# Designing a Nanobody Against an ABM Domain: Helix, Loop and Strand

The target is an ABM domain-containing protein, and the sequence used here may be only one domain of it. ABM stands for antibiotic biosynthesis monooxygenase, a family of small domains.

Target sequence: MTEVLEITTLQLAGGLTAADFIDANTDINAYLRRQPGFRWRRIVQREDRTILDIVAYDDLARARAGAAGITGEMGDSPVHDTIDHSTVDWQMTTVLQHVEGPRR

The binder is a nanobody, a single antibody domain that reaches its target mainly through three loops, CDR1, CDR2 and CDR3. Residues in both chains are numbered sequentially, not by an antibody scheme.

Starting nanobody: QVQLQESGGGSVQAGGSLTLSCAASGYTGSFIIIGWFRQAPGKENEGVAAIYTRGGDTTYADSVKGRFTISRDNAKDTVYLRMNSLKPEDTAIYYCASTFSFNLDSKEAAYWGQGTQVTVSS

The predicted pose of the binder on its target:
């Protein structure tokens, strides 16, 4: 099994903030915790306010199933209206190396 | 159970018009982005148009811009592709799909329809 990152780059819909996007993701986070092979999610923002949404899964099949449910089962989520869909870049990537930091 | 079903394909002469339909079923929410894709014999799949079903934003491939119009009817969970000024090079199997972005070059989709044939004669 090779870990896969689903990486989504997006701009928020006009007038919305990163906090609005995070709040709108509450139901998505619950959905992801239920998905087989879900590992972790990190949502980050660049200085130009672009959002990168990174979701890790056990493998590509799990990632595709998880992503499909976002557009299907979670189609009524408020998150979808927070996104300027014309700006979305969506990629599935294979992790070549993972290095864990020391425990503290 | 989510399903997408195309209809409205057929044969027309160059310059004619057709309207394709993509009906969604087995789903209580909304598909977020519906795209139309086409595959001509011996060619790769290409994106034609896409619509954000909740807000109505659209995008089109350069090859069809000004001739094709994508639209939605939320009451019927149906997306339409109105194709005007058809050319022989528009001949293809047309598929609708629930996609992840407006990027018409991406061929990743959560769900695909079975396809409907459009044939444009000289």
């Amino acid at each position: 099994m090779t870990e896969v990152l689903e990486i989504t780059t997006l701009q928020l819909a006009g007038g919305l903030t990163a906090a609005d996007f995070i709040d709108a993701n509450t139901d998505i986070n619950a959905y992801l915790r239920r998905q087989p092979g879900f590992r972790w999610r990190r949502i980050v923002q660049r200085e130009d306010r672009t959002i990168l949404d990174i979701v890790a899964y056990d493998d590509l099949a799990r990632a595709r199933a998880g992503a499909a449910g976002i557009t299907g089962e979670m189609g009524d989520s408020p998150v979808h209206d927070t996104i300027d869909h014309s700006t979305v870049d969506w990629q599935m990537t294979t992790v070549l190396q993972h290095v864990e930091g020391p425990r503290r | 159970q989510v399903q997408l079903q195309e209809s409205g394909g057929g044969s027309v002469q160059a310059g004619g018009s057709l309207t394709l339909s993509c009906a969604a079923s087995g789903y209580t929410g909304s598909f977020i982005i519906i795209g139309w894709f086409r595959q001509a014999p011996g060619k790769e799949n290409e994106g034609v148009a896409a619509i954000y079903t909740r807000g109505g934003d659209t995008t089109y491939a350069d090859s069809v811009k000004g001739r094709f119009t994508i639209s939605r009817d939320n009451a019927k969970d149906t997306v339409y592709l109105r194709m005007n000024s058809l050319k022989p090079e528009d001949t293809a199997i047309y598929y609708c799909a629930s996609t992840f972005s407006f990027n018409l070059d991406s061929k990743e989709a959560a769900y695909w329809g079975q396809g409907t044939q459009v044939t444009v004669s000289s």

The site combines a helical stretch from R64 to G72, a loop and helical region from G75 to S86, and a strand that includes W90. In the starting model, CDR3 covers the first helix and reaches W90: F100 packs against A67, T71 and W90, while E108 forms a salt bridge with R64. CDR1 and CDR2 sit mostly over G72 to H85. Every structure and every binding outcome described here was computed, not measured in a laboratory.

Each design below carries one mutation and is compared with the reference, meaning the best design so far. The reference begins as the starting nanobody.

## CDR3 at positions 101 and 102

The first design changed S to G at position 101, in CDR3. S101 rested against the target's V88. The mutation was predicted to weaken binding, so the reference stayed as it was. G101 had no clearly modelled placement. Glycine has no side chain to offer V88 and makes a loop more flexible, which may be why.

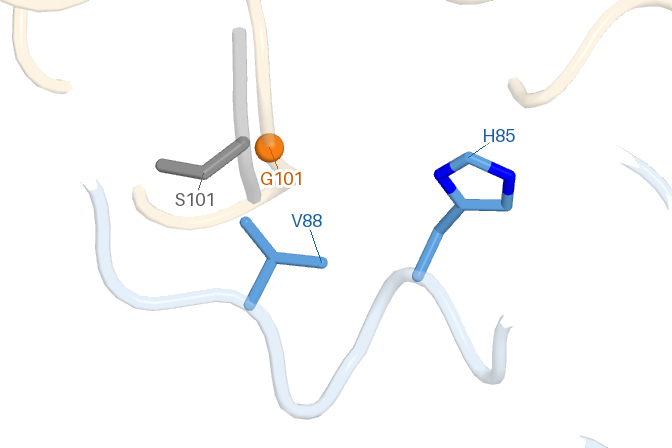
Close-up of S101G, with the old side chain in gray, the new one in orange, and target residues H85 and V88 in blue. Here and below, any dashes link polar atoms that lie close in one sampled model; the text counts only contacts that most of the models share.

The next design changed F to Y at position 102. F102 packed against the target's S86. This design ranked lower than the reference and was not kept. The model did not settle on a position for Y102. The change adds only a hydroxyl, so the likely problem is a polar group where a plain aromatic ring had fitted, though the contacts cannot confirm it.

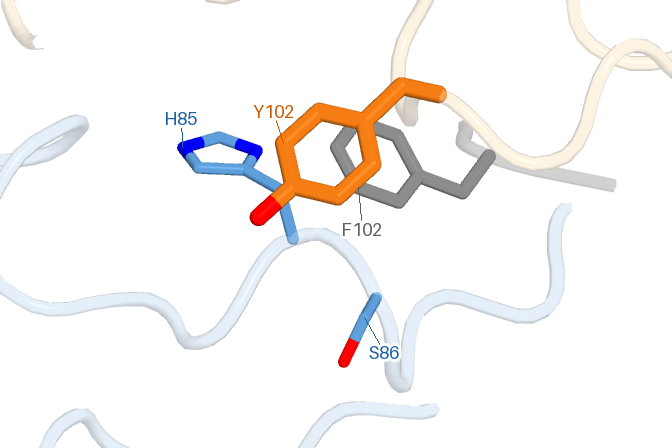
Close-up of F102Y with target residues H85 and S86.

## CDR1 at position 27

Here the mutation was Y to F at position 27. Y27 packed against the target's G72. Predicted binding was essentially unchanged, and the reference was retained. F27 made only light contact with G72. The tyrosine's hydroxyl had no modelled partner in this reference, so losing it would be expected to cost little.

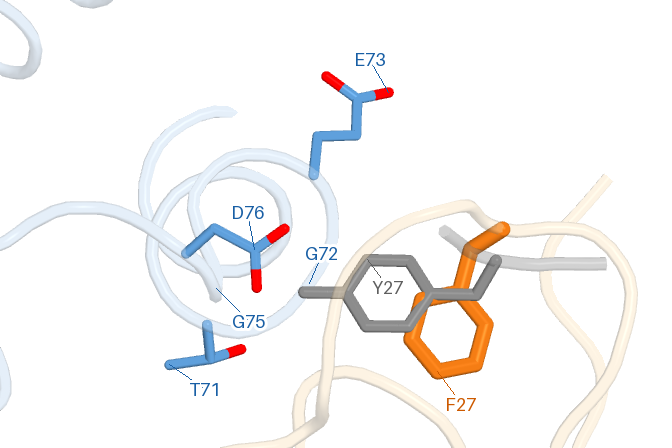
Close-up of Y27F with target residues T71, G72, E73, G75 and D76.

## CDR3 over the first helix

S98 sits at the start of CDR3, where it had slight contact with the target's T71. Changing S to Y at position 98 was predicted to weaken binding greatly, and the mutation was dropped. Y98 could not be placed reliably. A large aromatic side chain probably does not fit where a small serine had sat.

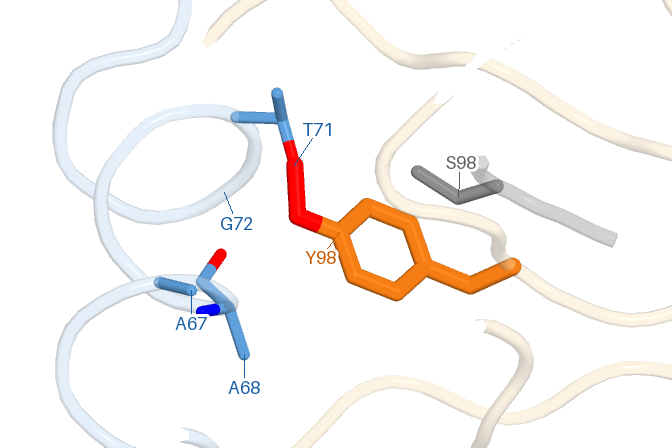
Close-up of S98Y with target residues A67, A68, T71 and G72.

At the other end of the loop, the next design changed A to L at position 110. A110 touched the target's A68 and little else. The mutation was predicted to strengthen binding, and L110 was carried forward into the reference. L110 packed against A67, A68, T71 and W90, and F100 gained contact with I70, while S30 lost a backbone hydrogen bond to D76. The larger greasy side chain probably covers more of this largely nonpolar patch.

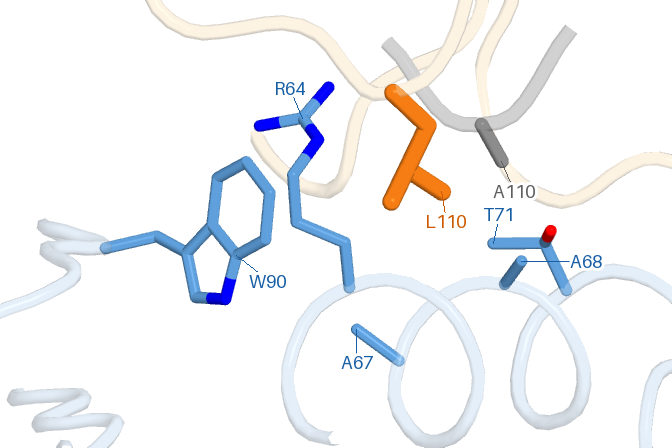
Close-up of A110L with target residues R64, A67, A68, T71 and W90.

With L110 in place, E was changed to L at position 108. E108 formed a salt bridge with the target's R64 and packed against W90. The design ranked far lower, so E108 stayed. L108 still packed against W90, but the salt bridge was gone, and F102 lost its contact with S86. Leucine cannot pair with a positively charged arginine, which is the likeliest reason for the drop.

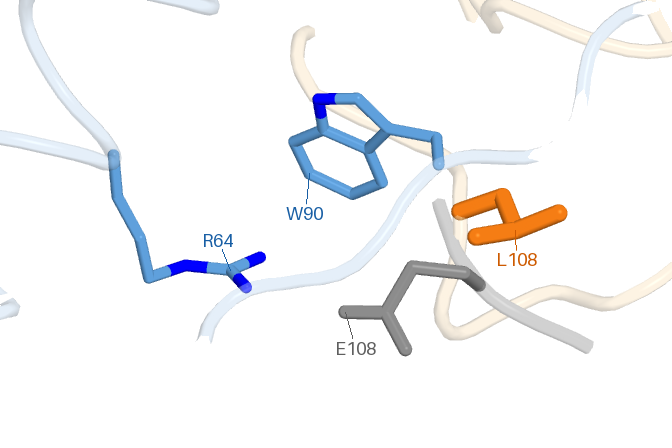
Close-up of E108L with target residues R64 and W90.

Position 110 was then changed again, from L to F. L110 was packing against A67, A68, T71 and W90. This was predicted to weaken binding by a wide margin, and L110 was kept. F110 had no dependable placement in the model. A rigid aromatic ring may suit this spot less well than leucine's flexible chain.

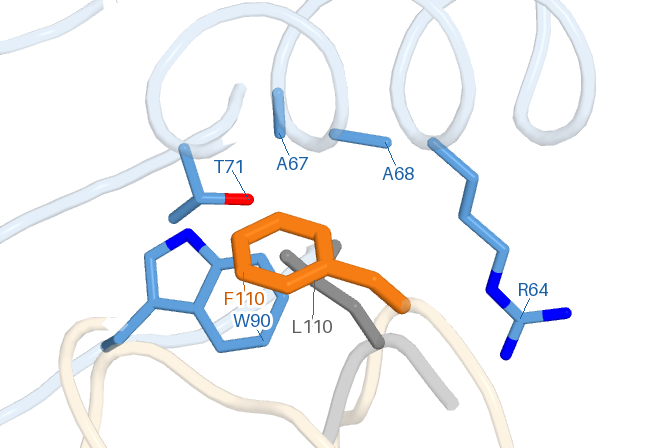
Close-up of L110F with target residues R64, A67, A68, T71 and W90.

Next door, A was changed to L at position 109. A109 contacted the target's R64 through a backbone hydrogen bond. The design ranked level with the reference, which was left unchanged. L109 kept the same backbone bond. Because that contact does not depend on the side chain, a neutral result is reasonable.

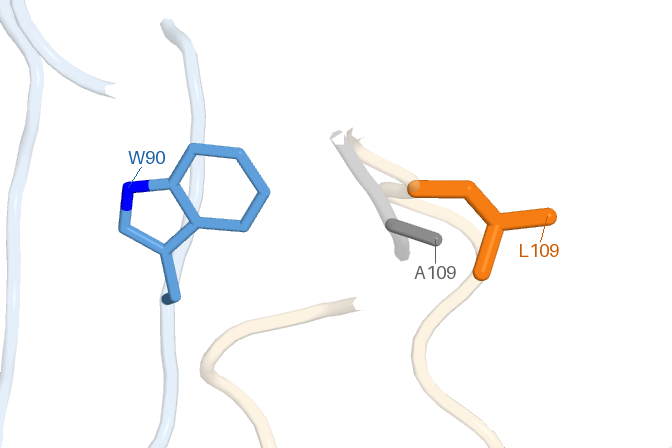
Close-up of A109L with target residue W90.

## CDR3 along the strand

S106 lies in the middle of CDR3 and had no steady contact with the target. The mutation was S to N. It was predicted to strengthen binding by a large margin, and N106 joined L110 in the reference. N106 formed hydrogen bonds to D89 and to the backbone of W90. Elsewhere, Y27 gained a hydrogen bond to the backbone of T71, and E108 gained one to the backbone of M92. Asparagine's polar amide suits this hydrogen-bonding edge, though the distant gains may also have contributed.

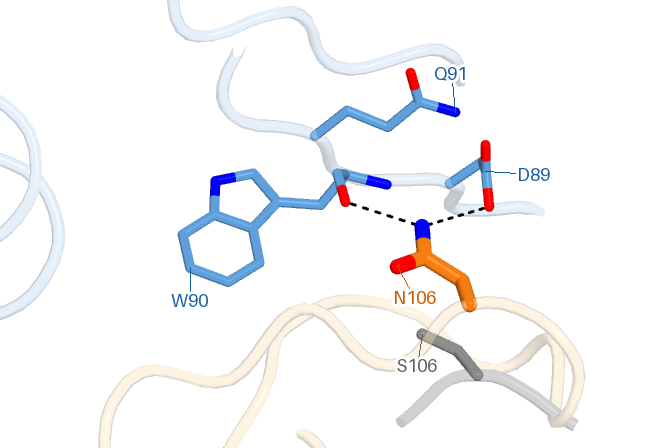
Close-up of S106N with target residues D89, W90 and Q91.

In this new reference, S101 made a hydrogen bond to the backbone of W90. Changing S to P at position 101 was predicted to weaken binding severely, and S101 was retained. P101 packed against W90 without that bond. Y27 exchanged its contacts with T71 for packing on G72, S30 lost a backbone hydrogen bond with T71, and I32 moved onto T71 and G75. Proline's side chain cannot replace serine's hydrogen bond, and its rigidity may have disturbed the loop.

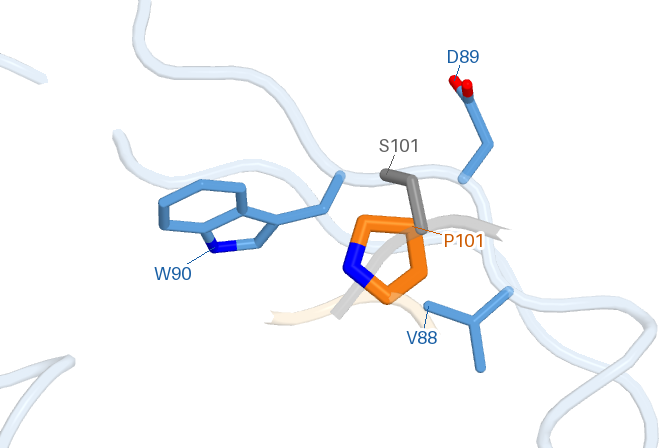
Close-up of S101P with target residues V88, D89 and W90.

## CDR3 at positions 110 and 111

L to F at position 110 was tried again, now alongside N106. L110 packed against A67, A68 and W90, and its backbone made a hydrogen bond to R64. The design ranked far below the reference and was set aside. F110 packed against A67, A68, T71 and W90, but the backbone bond to R64 disappeared, as did Y27's contacts with T71. More packing at this position did not make up for those losses, which suggests the ring shifted its surroundings.

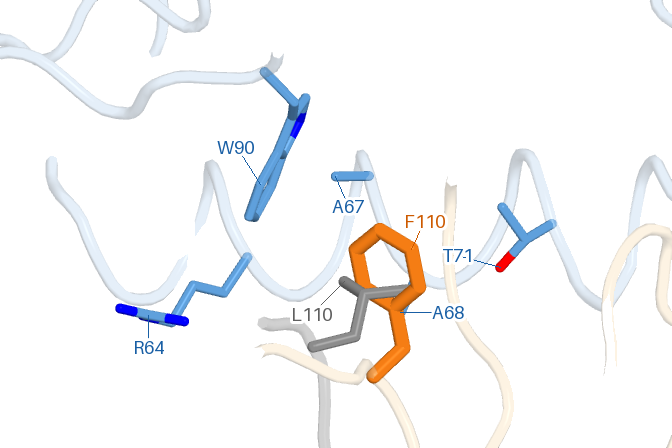
Close-up of L110F, tested alongside N106, with target residues R64, A67, A68, T71 and W90.

The neighbouring mutation was Y to F at position 111. Y111 only grazed the target's A68. It was predicted to weaken binding, and Y111 stayed. F111 touched A68 just as lightly, while R54 in CDR2 lost a hydrogen bond to the backbone of G75. The contacts do not show how removing one hydroxyl would cause that.

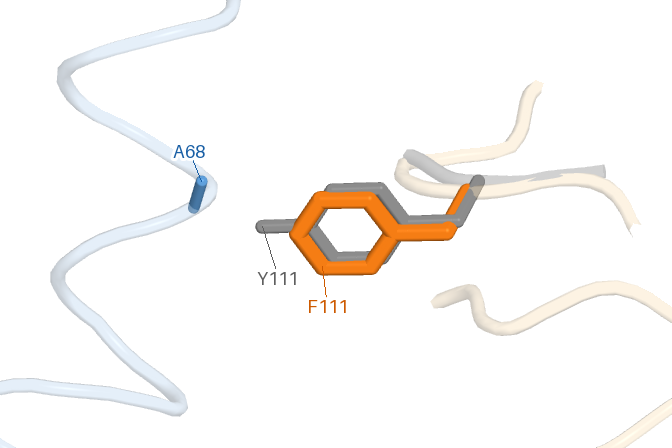
Close-up of Y111F with target residue A68.

## CDR2 at position 54

In CDR2, R was changed to H at position 54. R54 made a hydrogen bond to the backbone of G75 and packed against H80. Predicted binding fell sharply, and R54 was kept. H54 had only a faint contact with D81. Histidine is shorter than arginine and probably cannot maintain both interactions.

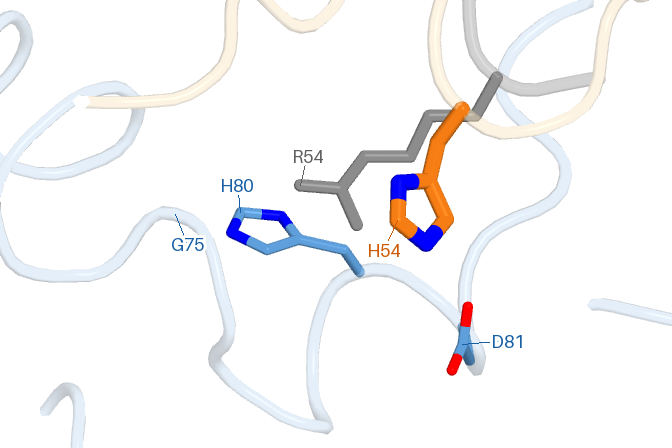
Close-up of R54H with target residues G75, H80 and D81.

## CDR3 between helix and strand

S to G at position 101 was also repeated with N106 present. S101 was now making its hydrogen bond to the backbone of W90. The design ranked far lower, and the serine remained. G101 made only weak contact with V88 and W90. Glycine has no side chain to form the bond, which fits the drop.

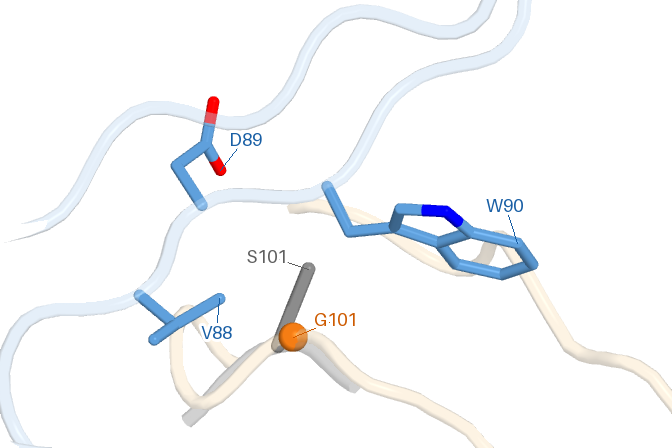
Close-up of S101G, tested alongside N106, with target residues V88, D89 and W90.

Position 109 was changed from A to P. A109 still made its backbone hydrogen bond to R64. The mutation was predicted to weaken binding greatly and was not adopted. P109 kept that bond, but Y27 lost its contacts with T71. T28 gained a hydrogen bond to the backbone of G72, and F31 packed against T71 and H80. Proline's stiffness may have shifted the binder, although the local contact does not show it.

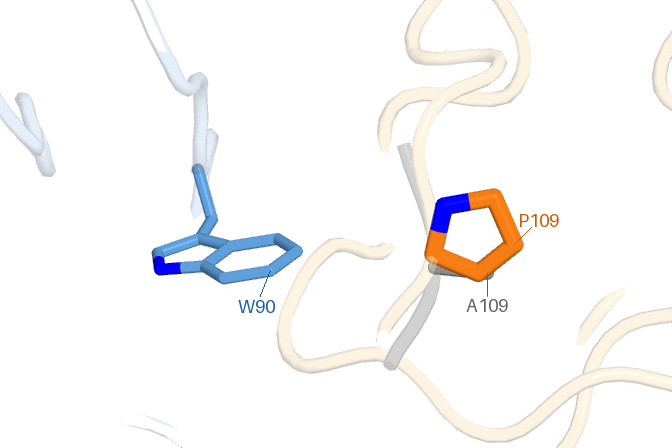
Close-up of A109P with target residue W90.

Another design placed F at position 101 in place of S, whose hydrogen bond reached the backbone of W90. It ranked far below the reference, so S101 was kept. F101 had no well-defined placement. Phenylalanine is much bulkier and its side chain cannot form that hydrogen bond, so either property could be to blame.

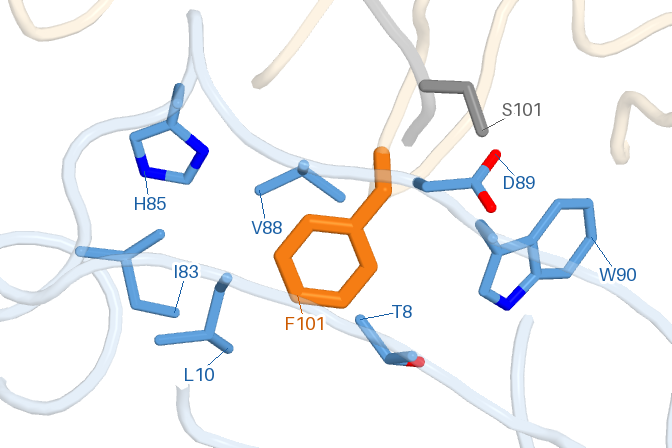
Close-up of S101F with target residues T8, L10, I83, H85, V88, D89 and W90.

At position 100, F was changed to E. F100 packed against A67, I70, T71 and W90. This was predicted to weaken binding drastically, and F100 was retained. E100 still packed against T71 and W90 and formed a hydrogen bond to W90, but it lay near the target's E6, which carries the same charge. S101 lost its bond to W90 and E108 lost its bond to M92. A negative charge is probably a poor substitute for an aromatic ring on this mostly nonpolar surface.

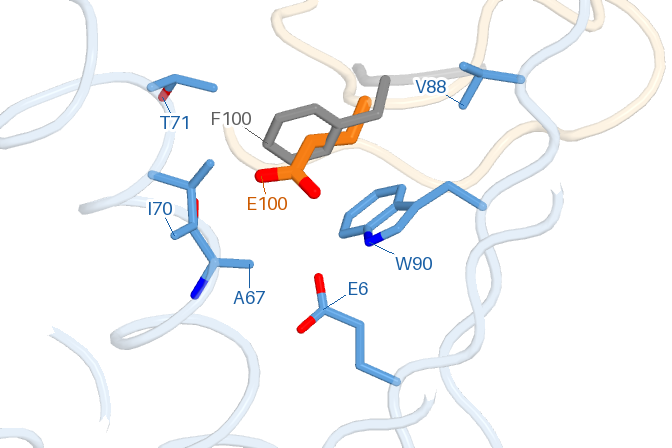
Close-up of F100E with target residues E6, A67, I70, T71, V88 and W90.

The next mutation was E to V at position 108. E108 held its salt bridge with R64, packed against W90, Q91 and M92, and made a hydrogen bond to the backbone of M92. The design ranked lower, and E108 stayed. V108 kept only the packing on W90, while Y27 shifted towards G72. Valine cannot replace either the charge or the hydrogen bond.

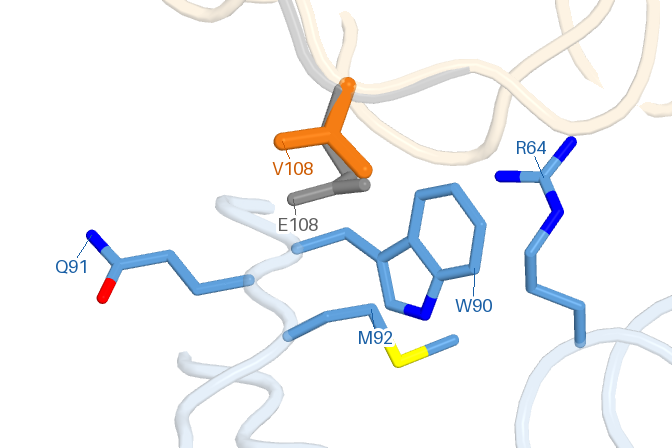
Close-up of E108V with target residues R64, W90, Q91 and M92.

## The complete interface

The best design overall carries two mutations, A110L and S106N, and is predicted to bind far more strongly than the starting nanobody.

Final nanobody: QVQLQESGGGSVQAGGSLTLSCAASGYTGSFIIIGWFRQAPGKENEGVAAIYTRGGDTTYADSVKGRFTISRDNAKDTVYLRMNSLKPEDTAIYYCASTFSFNLDNKEALYWGQGTQVTVSS

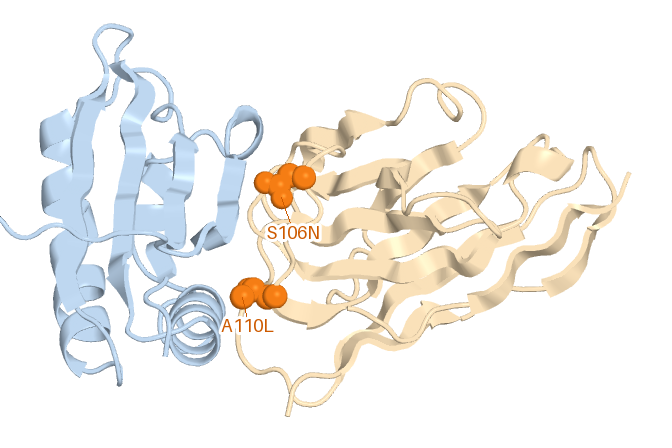
The whole final complex, with the target in pale blue, the binder in pale orange, and the side chains that differ from the start as orange spheres.

## What this target wants from a binder

The predictions favor a CDR3 that pairs nonpolar packing with well-placed polar contacts. Over the A67, A68 and W90 patch, position 110 favors leucine: alanine ranked lower, and phenylalanine fared much worse in both settings. Position 100 favors an aromatic ring over a negative charge, though only glutamate was tried there. Phenylalanine was also preferred to tyrosine at position 102.

Along the strand, position 106 favors asparagine, which can hydrogen-bond to D89 and the W90 backbone. It was tested only with L110 already present. Position 101 favors a small polar serine, since glycine, proline and phenylalanine all ranked lower. Position 108 favors an acid that can pair with R64, because neither leucine nor valine could replace it.

Around the edges, R54 is preferred to histidine, S98 to tyrosine and Y111 to phenylalanine, the last for reasons that remain unclear. Position 109 tolerated leucine before N106 was added, but proline was strongly disfavored afterwards. Y27 looked replaceable by phenylalanine early on, but that was before it gained its hydrogen bonds to T71, so the question is open again.

The predictions therefore advise against losing the charge opposite R64, adding a negative charge at position 100, or putting proline or bulky aromatic side chains into the tight parts of CDR3. D57, which sits near the like-charged D84, was never varied and remains an untested opportunity.